# Side-chain substitutions in a minibinder against an archaeal OB domain protein

A tryptophan at the very end of the target chain is the most distinctive residue of this site, which also spans a largely hydrophobic helix face and strands bearing arginines. The target is an OB domain-containing protein from a Hadesarchaea archaeon, and the binder is a three-helix design of 63 residues. All structures and binding outcomes here are computed predictions, not experimental measurements.

Target sequence: MEGVRLNRFLRSAYREKRIEDISVEDGRVRILGVVIDVGEVEFVIADESSQISCIADDPSKLQGLKRGDIVRVFGFPLRTVGEPKLQVDIIQKLDGLNVQLYREVQQEISWLEGMVRW

Starting binder sequence: MEIFKEYAEEIIKRYKSDPEKAMVGVVALGDIVIDKFGLSSEEVEELIKIENEFLEKIKKLSQ

Folding the sequences together gives this model.
Amino acid sequence: MEGVRLNRFLRSAYREKRIEDISVEDGRVRILGVVIDVGEVEFVIADESSQISCIADDPSKLQGLKRGDIVRVFGFPLRTVGEPKLQVDIIQKLDGLNVQLYREVQQEISWLEGMVRW
Amino acid sequence: MEIFKEYAEEIIKRYKSDPEKAMVGVVALGDIVIDKFGLSSEEVEELIKIENEFLEKIKKLSQ
């Protein structure tokens, strides 16, 4: 049983998702959004598509986090009744990031990948 | 992480007069590296530390 679920760990990359596209079948995901609410061990982020509650096991991960912060969050979806929640591994504050420009650049990334040698 | 640093320096040079675009480029480069190399949690933590250093560099250069 655990070995079958671990097949998803072989593709362990945090896959970029829009919040509306997150499902419990996804493994690790990464999302970029704006903090709209902050509690002690939980916070809510929103992107242009939807919003999602994020749970941190360690309250120190939320240190300094406030409404309006732009963040990139790395975690995995939890099965819940209703909408999925995200269990957070990593929170990165991206203060000053132009989110609209970021989304536009993502659309151009394929030509950039052609310029950058891997 | 050397490949990220190398290309991040190039992004900063190319967008020296456009710090918003330079910052976006560095973050987008991070996304590409994560996808191409399938970074683990520990590797992502290392990457974002480096990424944040470049972002702070861009902010200081734009003052």

## 1. V44Y

Binder V44, in helix 3, rests against target Y14, F74 and I90. In the V44Y variant, the binder's predicted hold on the target is weaker, so the starting design stays. The tyrosine hydrogen-bonds to the backbone of target Y14 but leaves I90, the binder shifts, and binder S41 loses target Y14. The ring is probably too large for this spot.

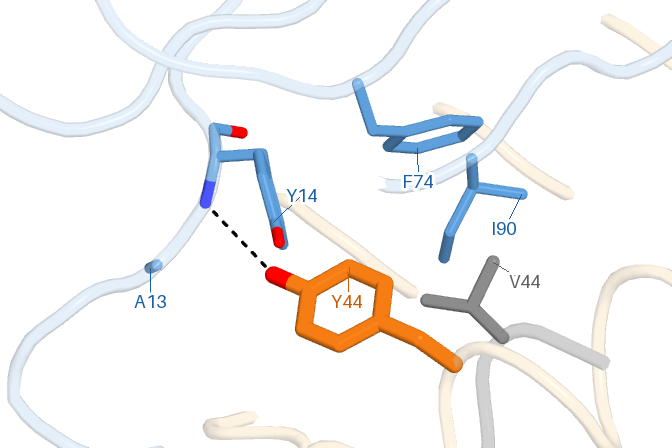
V44Y is shown with the old side chain in gray, the new one in orange, and target A13, Y14, F74 and I90 in blue. Only one of the repeated predictions is pictured each time, with dashes for its possible hydrogen bonds; the text counts only contacts that most of the models share.

## 2. I32L and S41E

Binder I32, in helix 2, contacts target I109, E113 and W118, while binder S41, in helix 3, hydrogen-bonds to target Y14 and R28. Adding I32L and S41E is expected to make binding tighter, and both are carried forward.

The leucine additionally reaches target L112. The glutamate gives up the serine's hydrogen bonds and lies against target Y14, I90 and the like-charged D89. Binder Y7 and Y15 gain contact with target M115 and W111, respectively. Better packing along the target helix may explain the gain, but neither substitution can be credited alone.

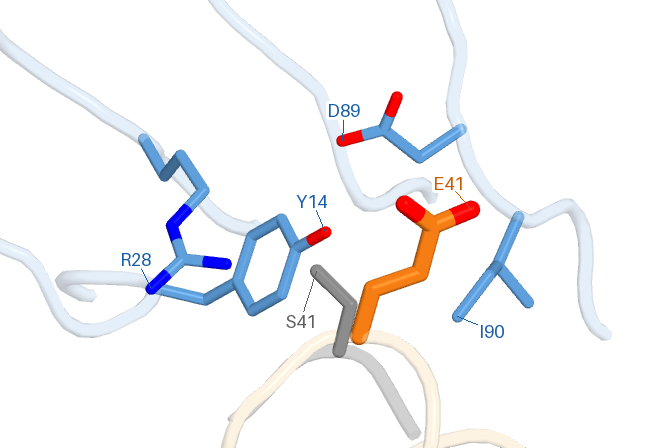
S41E is shown with target Y14, R28, D89 and I90.

## 3. F37I

Binder F37, in helix 2, lies against target W118. The F37I variant's modelled engagement likely remains steady relative to the best design so far, and the substitution is not kept. Isoleucine still meets the tryptophan, although binder L32 loses target I109. An aromatic ring appears unnecessary here.

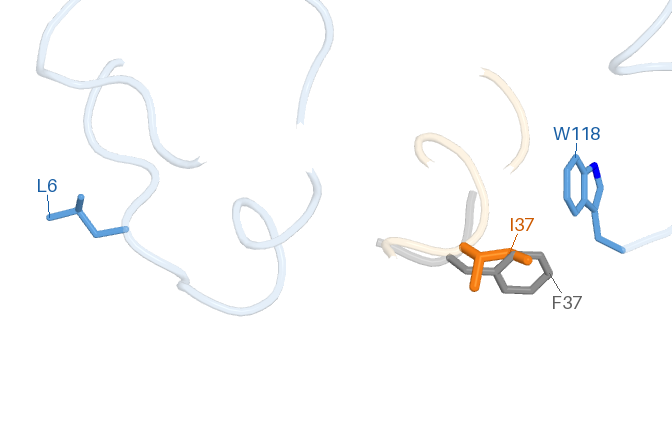
F37I is shown with target L6 and W118.

## 4. V24A

Binder V24, in helix 2, faces L101, Y102 and V105 on the target helix. V24A leaves the design a stronger predicted binder and is carried forward. Alanine keeps these partners, while binder K21 gains target V105 and binder D31 gains a hydrogen bond to target Q106. The smaller side chain may let the helices settle closer together.

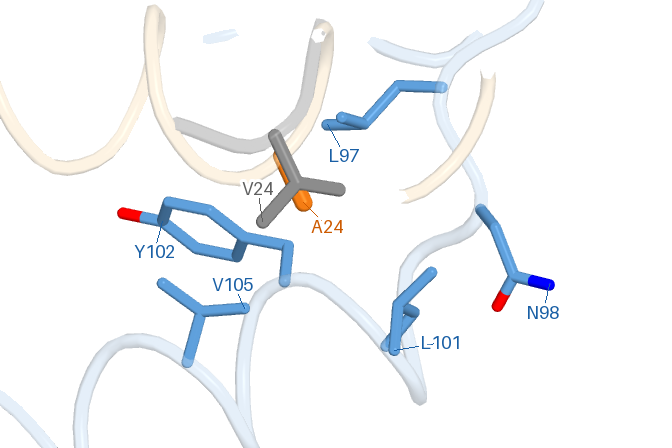
V24A is shown with target L97, N98, L101, Y102 and V105.

## 5. L55E

Binder L55, in helix 3, only grazes target L94. The L55E variant is predicted to bind far less strongly and is dropped. The glutamate finds no stable partner. Binder I48 loses target F74, and the hydrogen bonds from binder N52 and K59 to target Q92 and the D95 backbone disappear. A charge beside a hydrophobic patch may unsettle this end of helix 3.

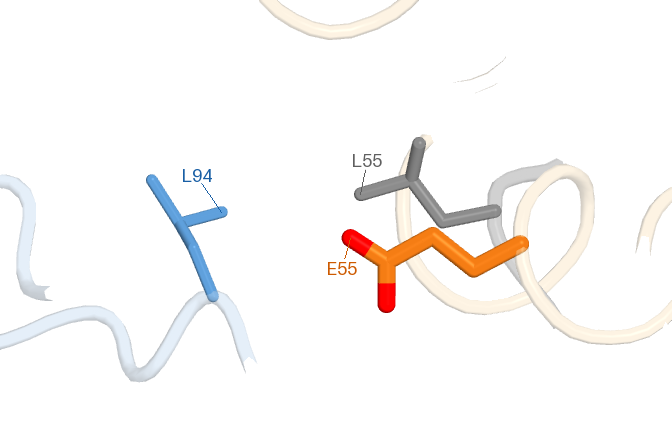
L55E is shown with target L94.

## 6. E51L

Binder E51, in helix 3, forms a salt bridge with target R72 and a hydrogen bond with target Q92. Prediction places E51L below the best design so far, which stands. Leucine can make neither interaction and merely brushes target Q92, and binder N52 and K59 again lose their hydrogen bonds. The glutamate probably positions this stretch of helix through its polar contacts.

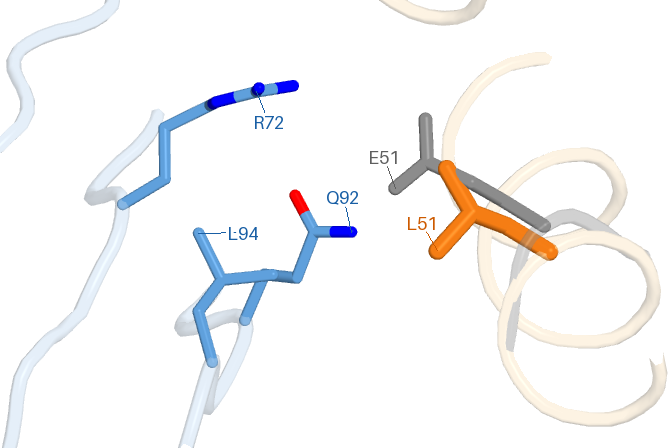
E51L is shown with target R72, Q92 and L94.

## 7. E45Q

Binder E45, in helix 3, touches target I90. In the E45Q variant, the computed hold on the target is essentially unchanged, and glutamate is retained. Glutamine makes the same contact, though binder K21 loses target L101. The charge at this position seems to matter little.

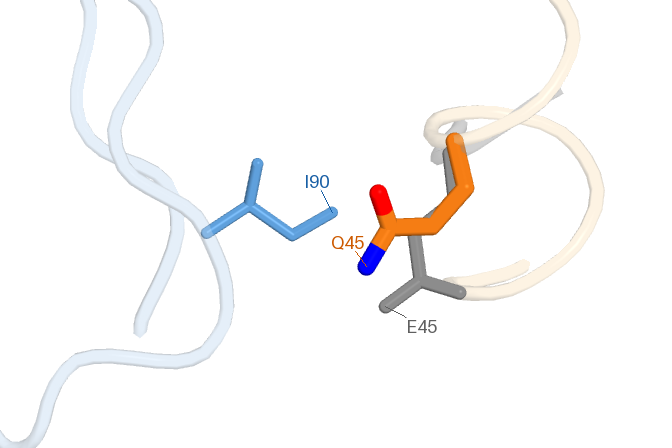
E45Q is shown with target I90.

## 8. E51W

This candidate puts tryptophan in place of binder E51, the partner of target R72 and Q92. Adding E51W is expected to make binding much weaker, and it is discarded. The ring lies against target Q92 without replacing the polar interactions. Hydrogen bonds from binder V27, D31 and N52 to target R72, Q106 and Q92, respectively, also vanish. As with leucine, losing the carboxylate is the likely cause, and bulk may add to the cost.

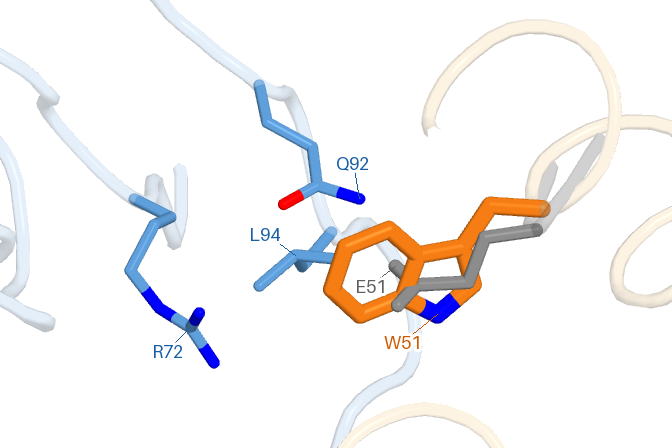
E51W is shown with target R72, Q92 and L94.

## 9. V27W and I48L

Binder V27, in helix 2, sits among target L94, L97 and Y102, with a backbone hydrogen bond to R72. Binder I48, in helix 3, contacts target F74 and Q92. With V27W and I48L, modelled engagement fades sharply, and neither is kept.

The tryptophan retains the valine's partners, but the leucine loses target F74. Binder M23 and A24 lose target G96 and L101, while binder Y7, Y15 and E20 gain contacts along the target helix. The large ring may displace helix 2, although the effects of the two substitutions cannot be separated.

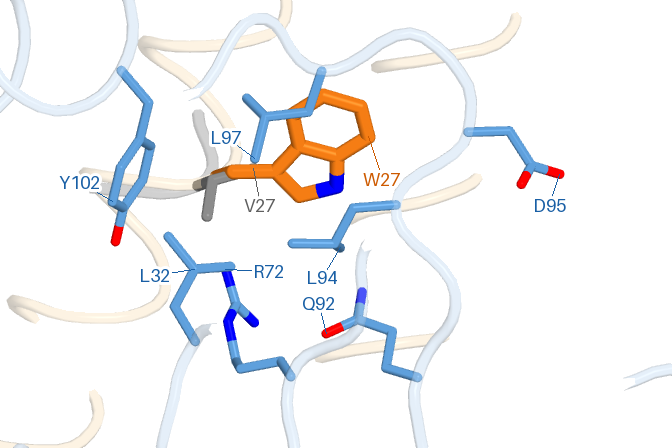
V27W is shown with target residues including R72, L94, L97 and Y102.

## 10. E10L

Binder E10, in helix 1, makes only glancing contact with target M115. E10L leaves the design an equally good predicted binder and is not adopted. Leucine touches the methionine just as lightly, suggesting that the position is too peripheral to benefit.

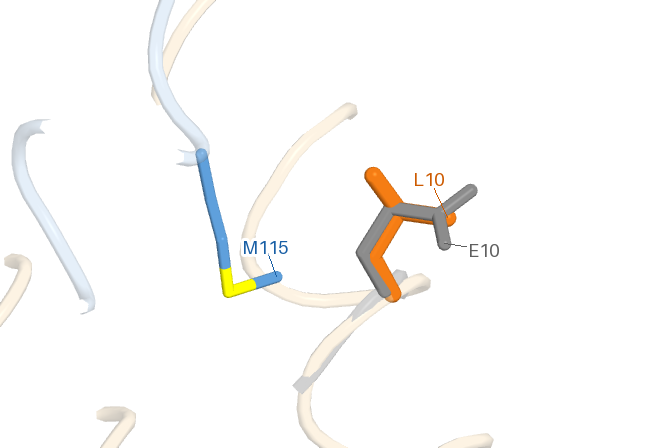
E10L is shown with target M115.

## 11. Y7W

Binder Y7, in helix 1, contacts target M115 and V116 and hydrogen-bonds to the target backbone at M115 and R117. The Y7W variant is predicted to bind about as strongly, so tyrosine stays. Tryptophan loses the hydrogen bonds and rests on target L112 and V116, perhaps an even exchange of polar for hydrophobic contact.

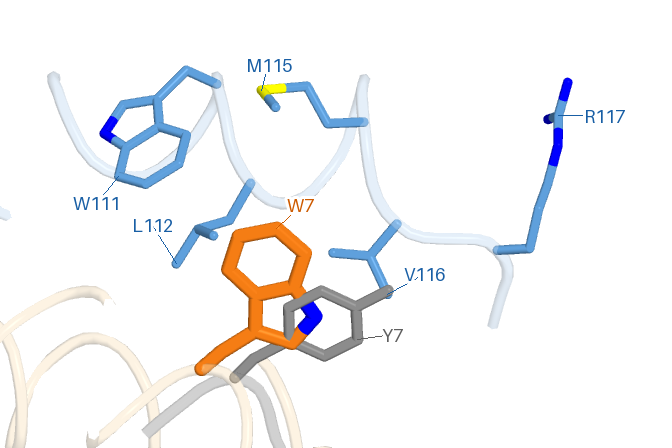
Y7W is shown with target W111, L112, M115, V116 and R117.

## 12. F37L

Leucine replaces binder F37, which leans on target W118. Prediction places F37L above the best design so far, and it is carried forward. The tryptophan remains the partner, so the contacts do not explain the gain. Because isoleucine gave no benefit in an earlier background, side-chain shape may matter more than hydrophobicity alone.

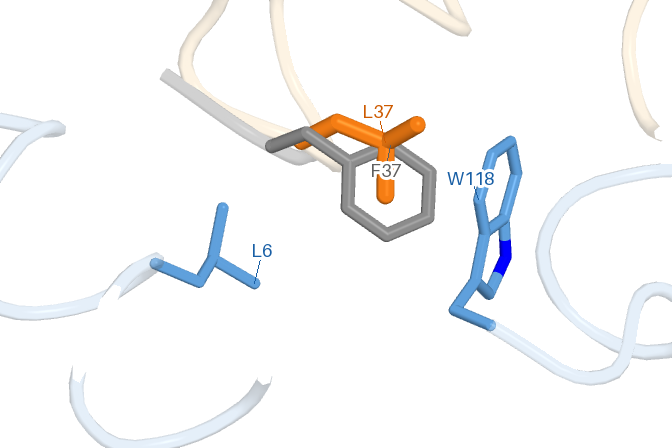
F37L is shown with target L6 and W118.

## 13. E2K and G25L

Binder E2, in helix 1, has no lasting target contact, and binder G25, in helix 2, skims target V105 and I109. With E2K and G25L, the predicted hold is about the same, and neither is kept. The lysine also finds no partner, while the leucine settles against target V105. Binder R14 and A28 lose target W111 and Q106, respectively, which may offset the added packing.

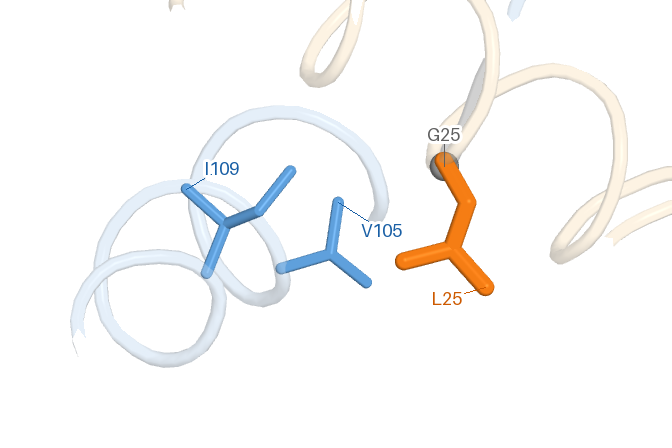
G25L is shown with target V105 and I109.

## 14. Y7W

This candidate repeats Y7W in the design carrying F37L, where binder Y7 contacts only target V116. Adding it is expected to make binding no different, and tyrosine again stays. The tryptophan spreads over target L112, M115 and V116, so broader contact at this edge apparently adds little.

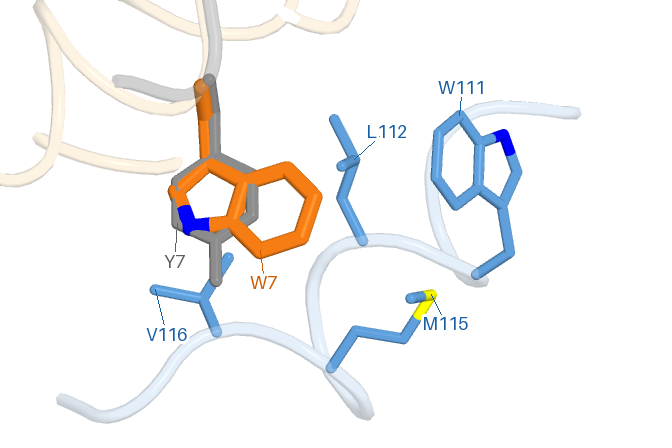
Y7W is shown with target W111, L112, M115 and V116.

## 15. A28W and L32E

In helix 2, binder A28 contacts target Y102, Q106 and I109, and binder L32 now contacts target E113 and W118. With A28W and L32E, computed engagement likely fades, and the pair is dropped.

The new tryptophan stretches along the target helix from Y102 to E113. The glutamate keeps target W118 but lies near the like-charged E113. Binder E41 gains a salt bridge with target R28, while binder K21, D31 and K36 lose contacts on the target helix. Crowding, charge repulsion or both could be responsible.

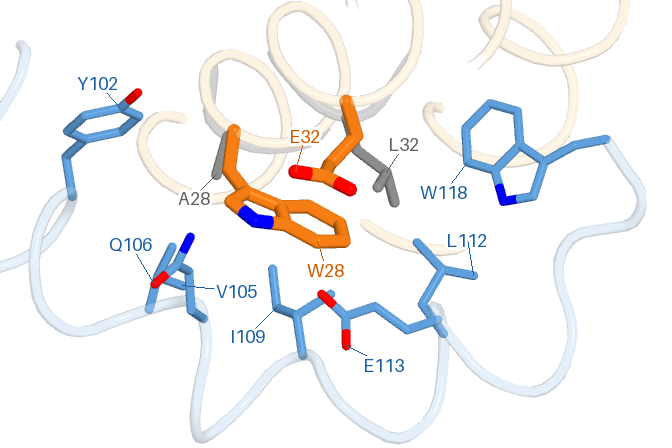
A28W and L32E are shown with target Y102, V105, Q106, I109, L112, E113 and W118.

## 16. E41K

Binder E41, in helix 3, lies against target Y14, I90 and the acidic D89. E41K leaves predicted binding about equally good and is not adopted. Lysine keeps these neighbors and removes the like-charge pairing. Binder Y7 and I11 gain contacts on the target helix, while binder A28 loses target I109. The sign of the charge here seems unimportant.

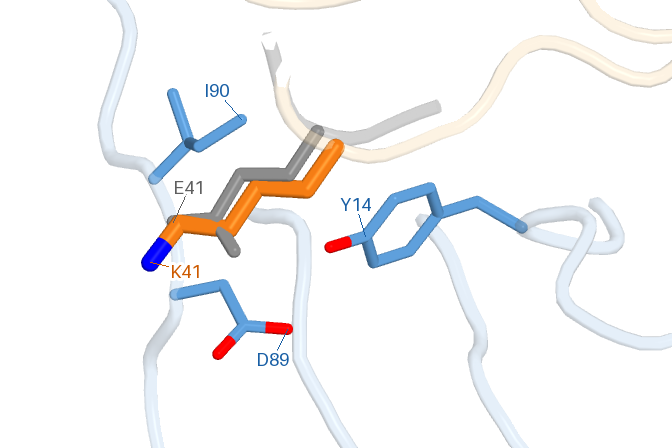
E41K is shown with target Y14, D89 and I90.

## Final design and interface requirements

The best design overall carries V24A, I32L, F37L and S41E, and its predicted binding is far better than that of the starting design, with a confidently modelled interface.

Final binder sequence: MEIFKEYAEEIIKRYKSDPEKAMAGVVALGDLVIDKLGLSEEEVEELIKIENEFLEKIKKLSQ

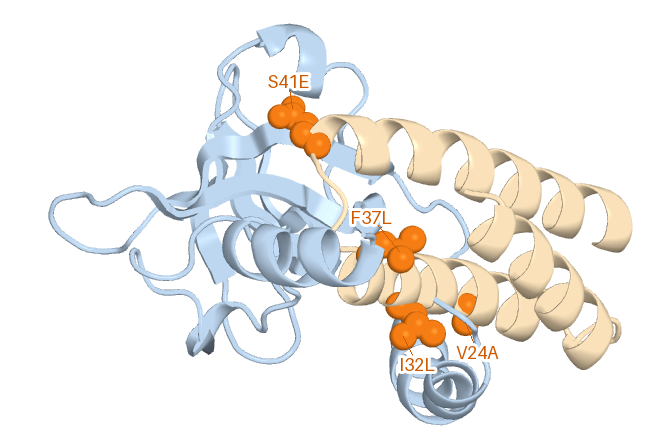
The final complex is shown with the target in pale blue, the binder in pale orange, and side chains that differ from the start as orange spheres.

The predictions favor acidic binder residues opposite the target's arginines. Binder E51 pairs with target R72 and Q92, and both hydrophobic replacements weaken predicted binding. Binder D31 forms salt bridges with target R30 and R72, and binder D35 with target R30, although neither position is varied here.

Around these charges, the predictions favor modestly sized hydrophobic side chains: alanine at binder position 24 against the target helix, leucine at 37 against target W118, valine at 44 against target Y14, F74 and I90, and leucine at 55 beside target L94. Binder V27, A28, L32 and I48 fit this pattern, but the evidence for them comes only from paired substitutions. Binder positions 7, 10 and 45 tolerate the changes tried, and 41 accepts either charge.

The predictions argue against removing the carboxylate at binder position 51, placing one at 55, or putting a large ring at 44. Less certainly, they also disfavor tryptophan at binder positions 27 and 28 and an acidic residue at 32, beside target E113.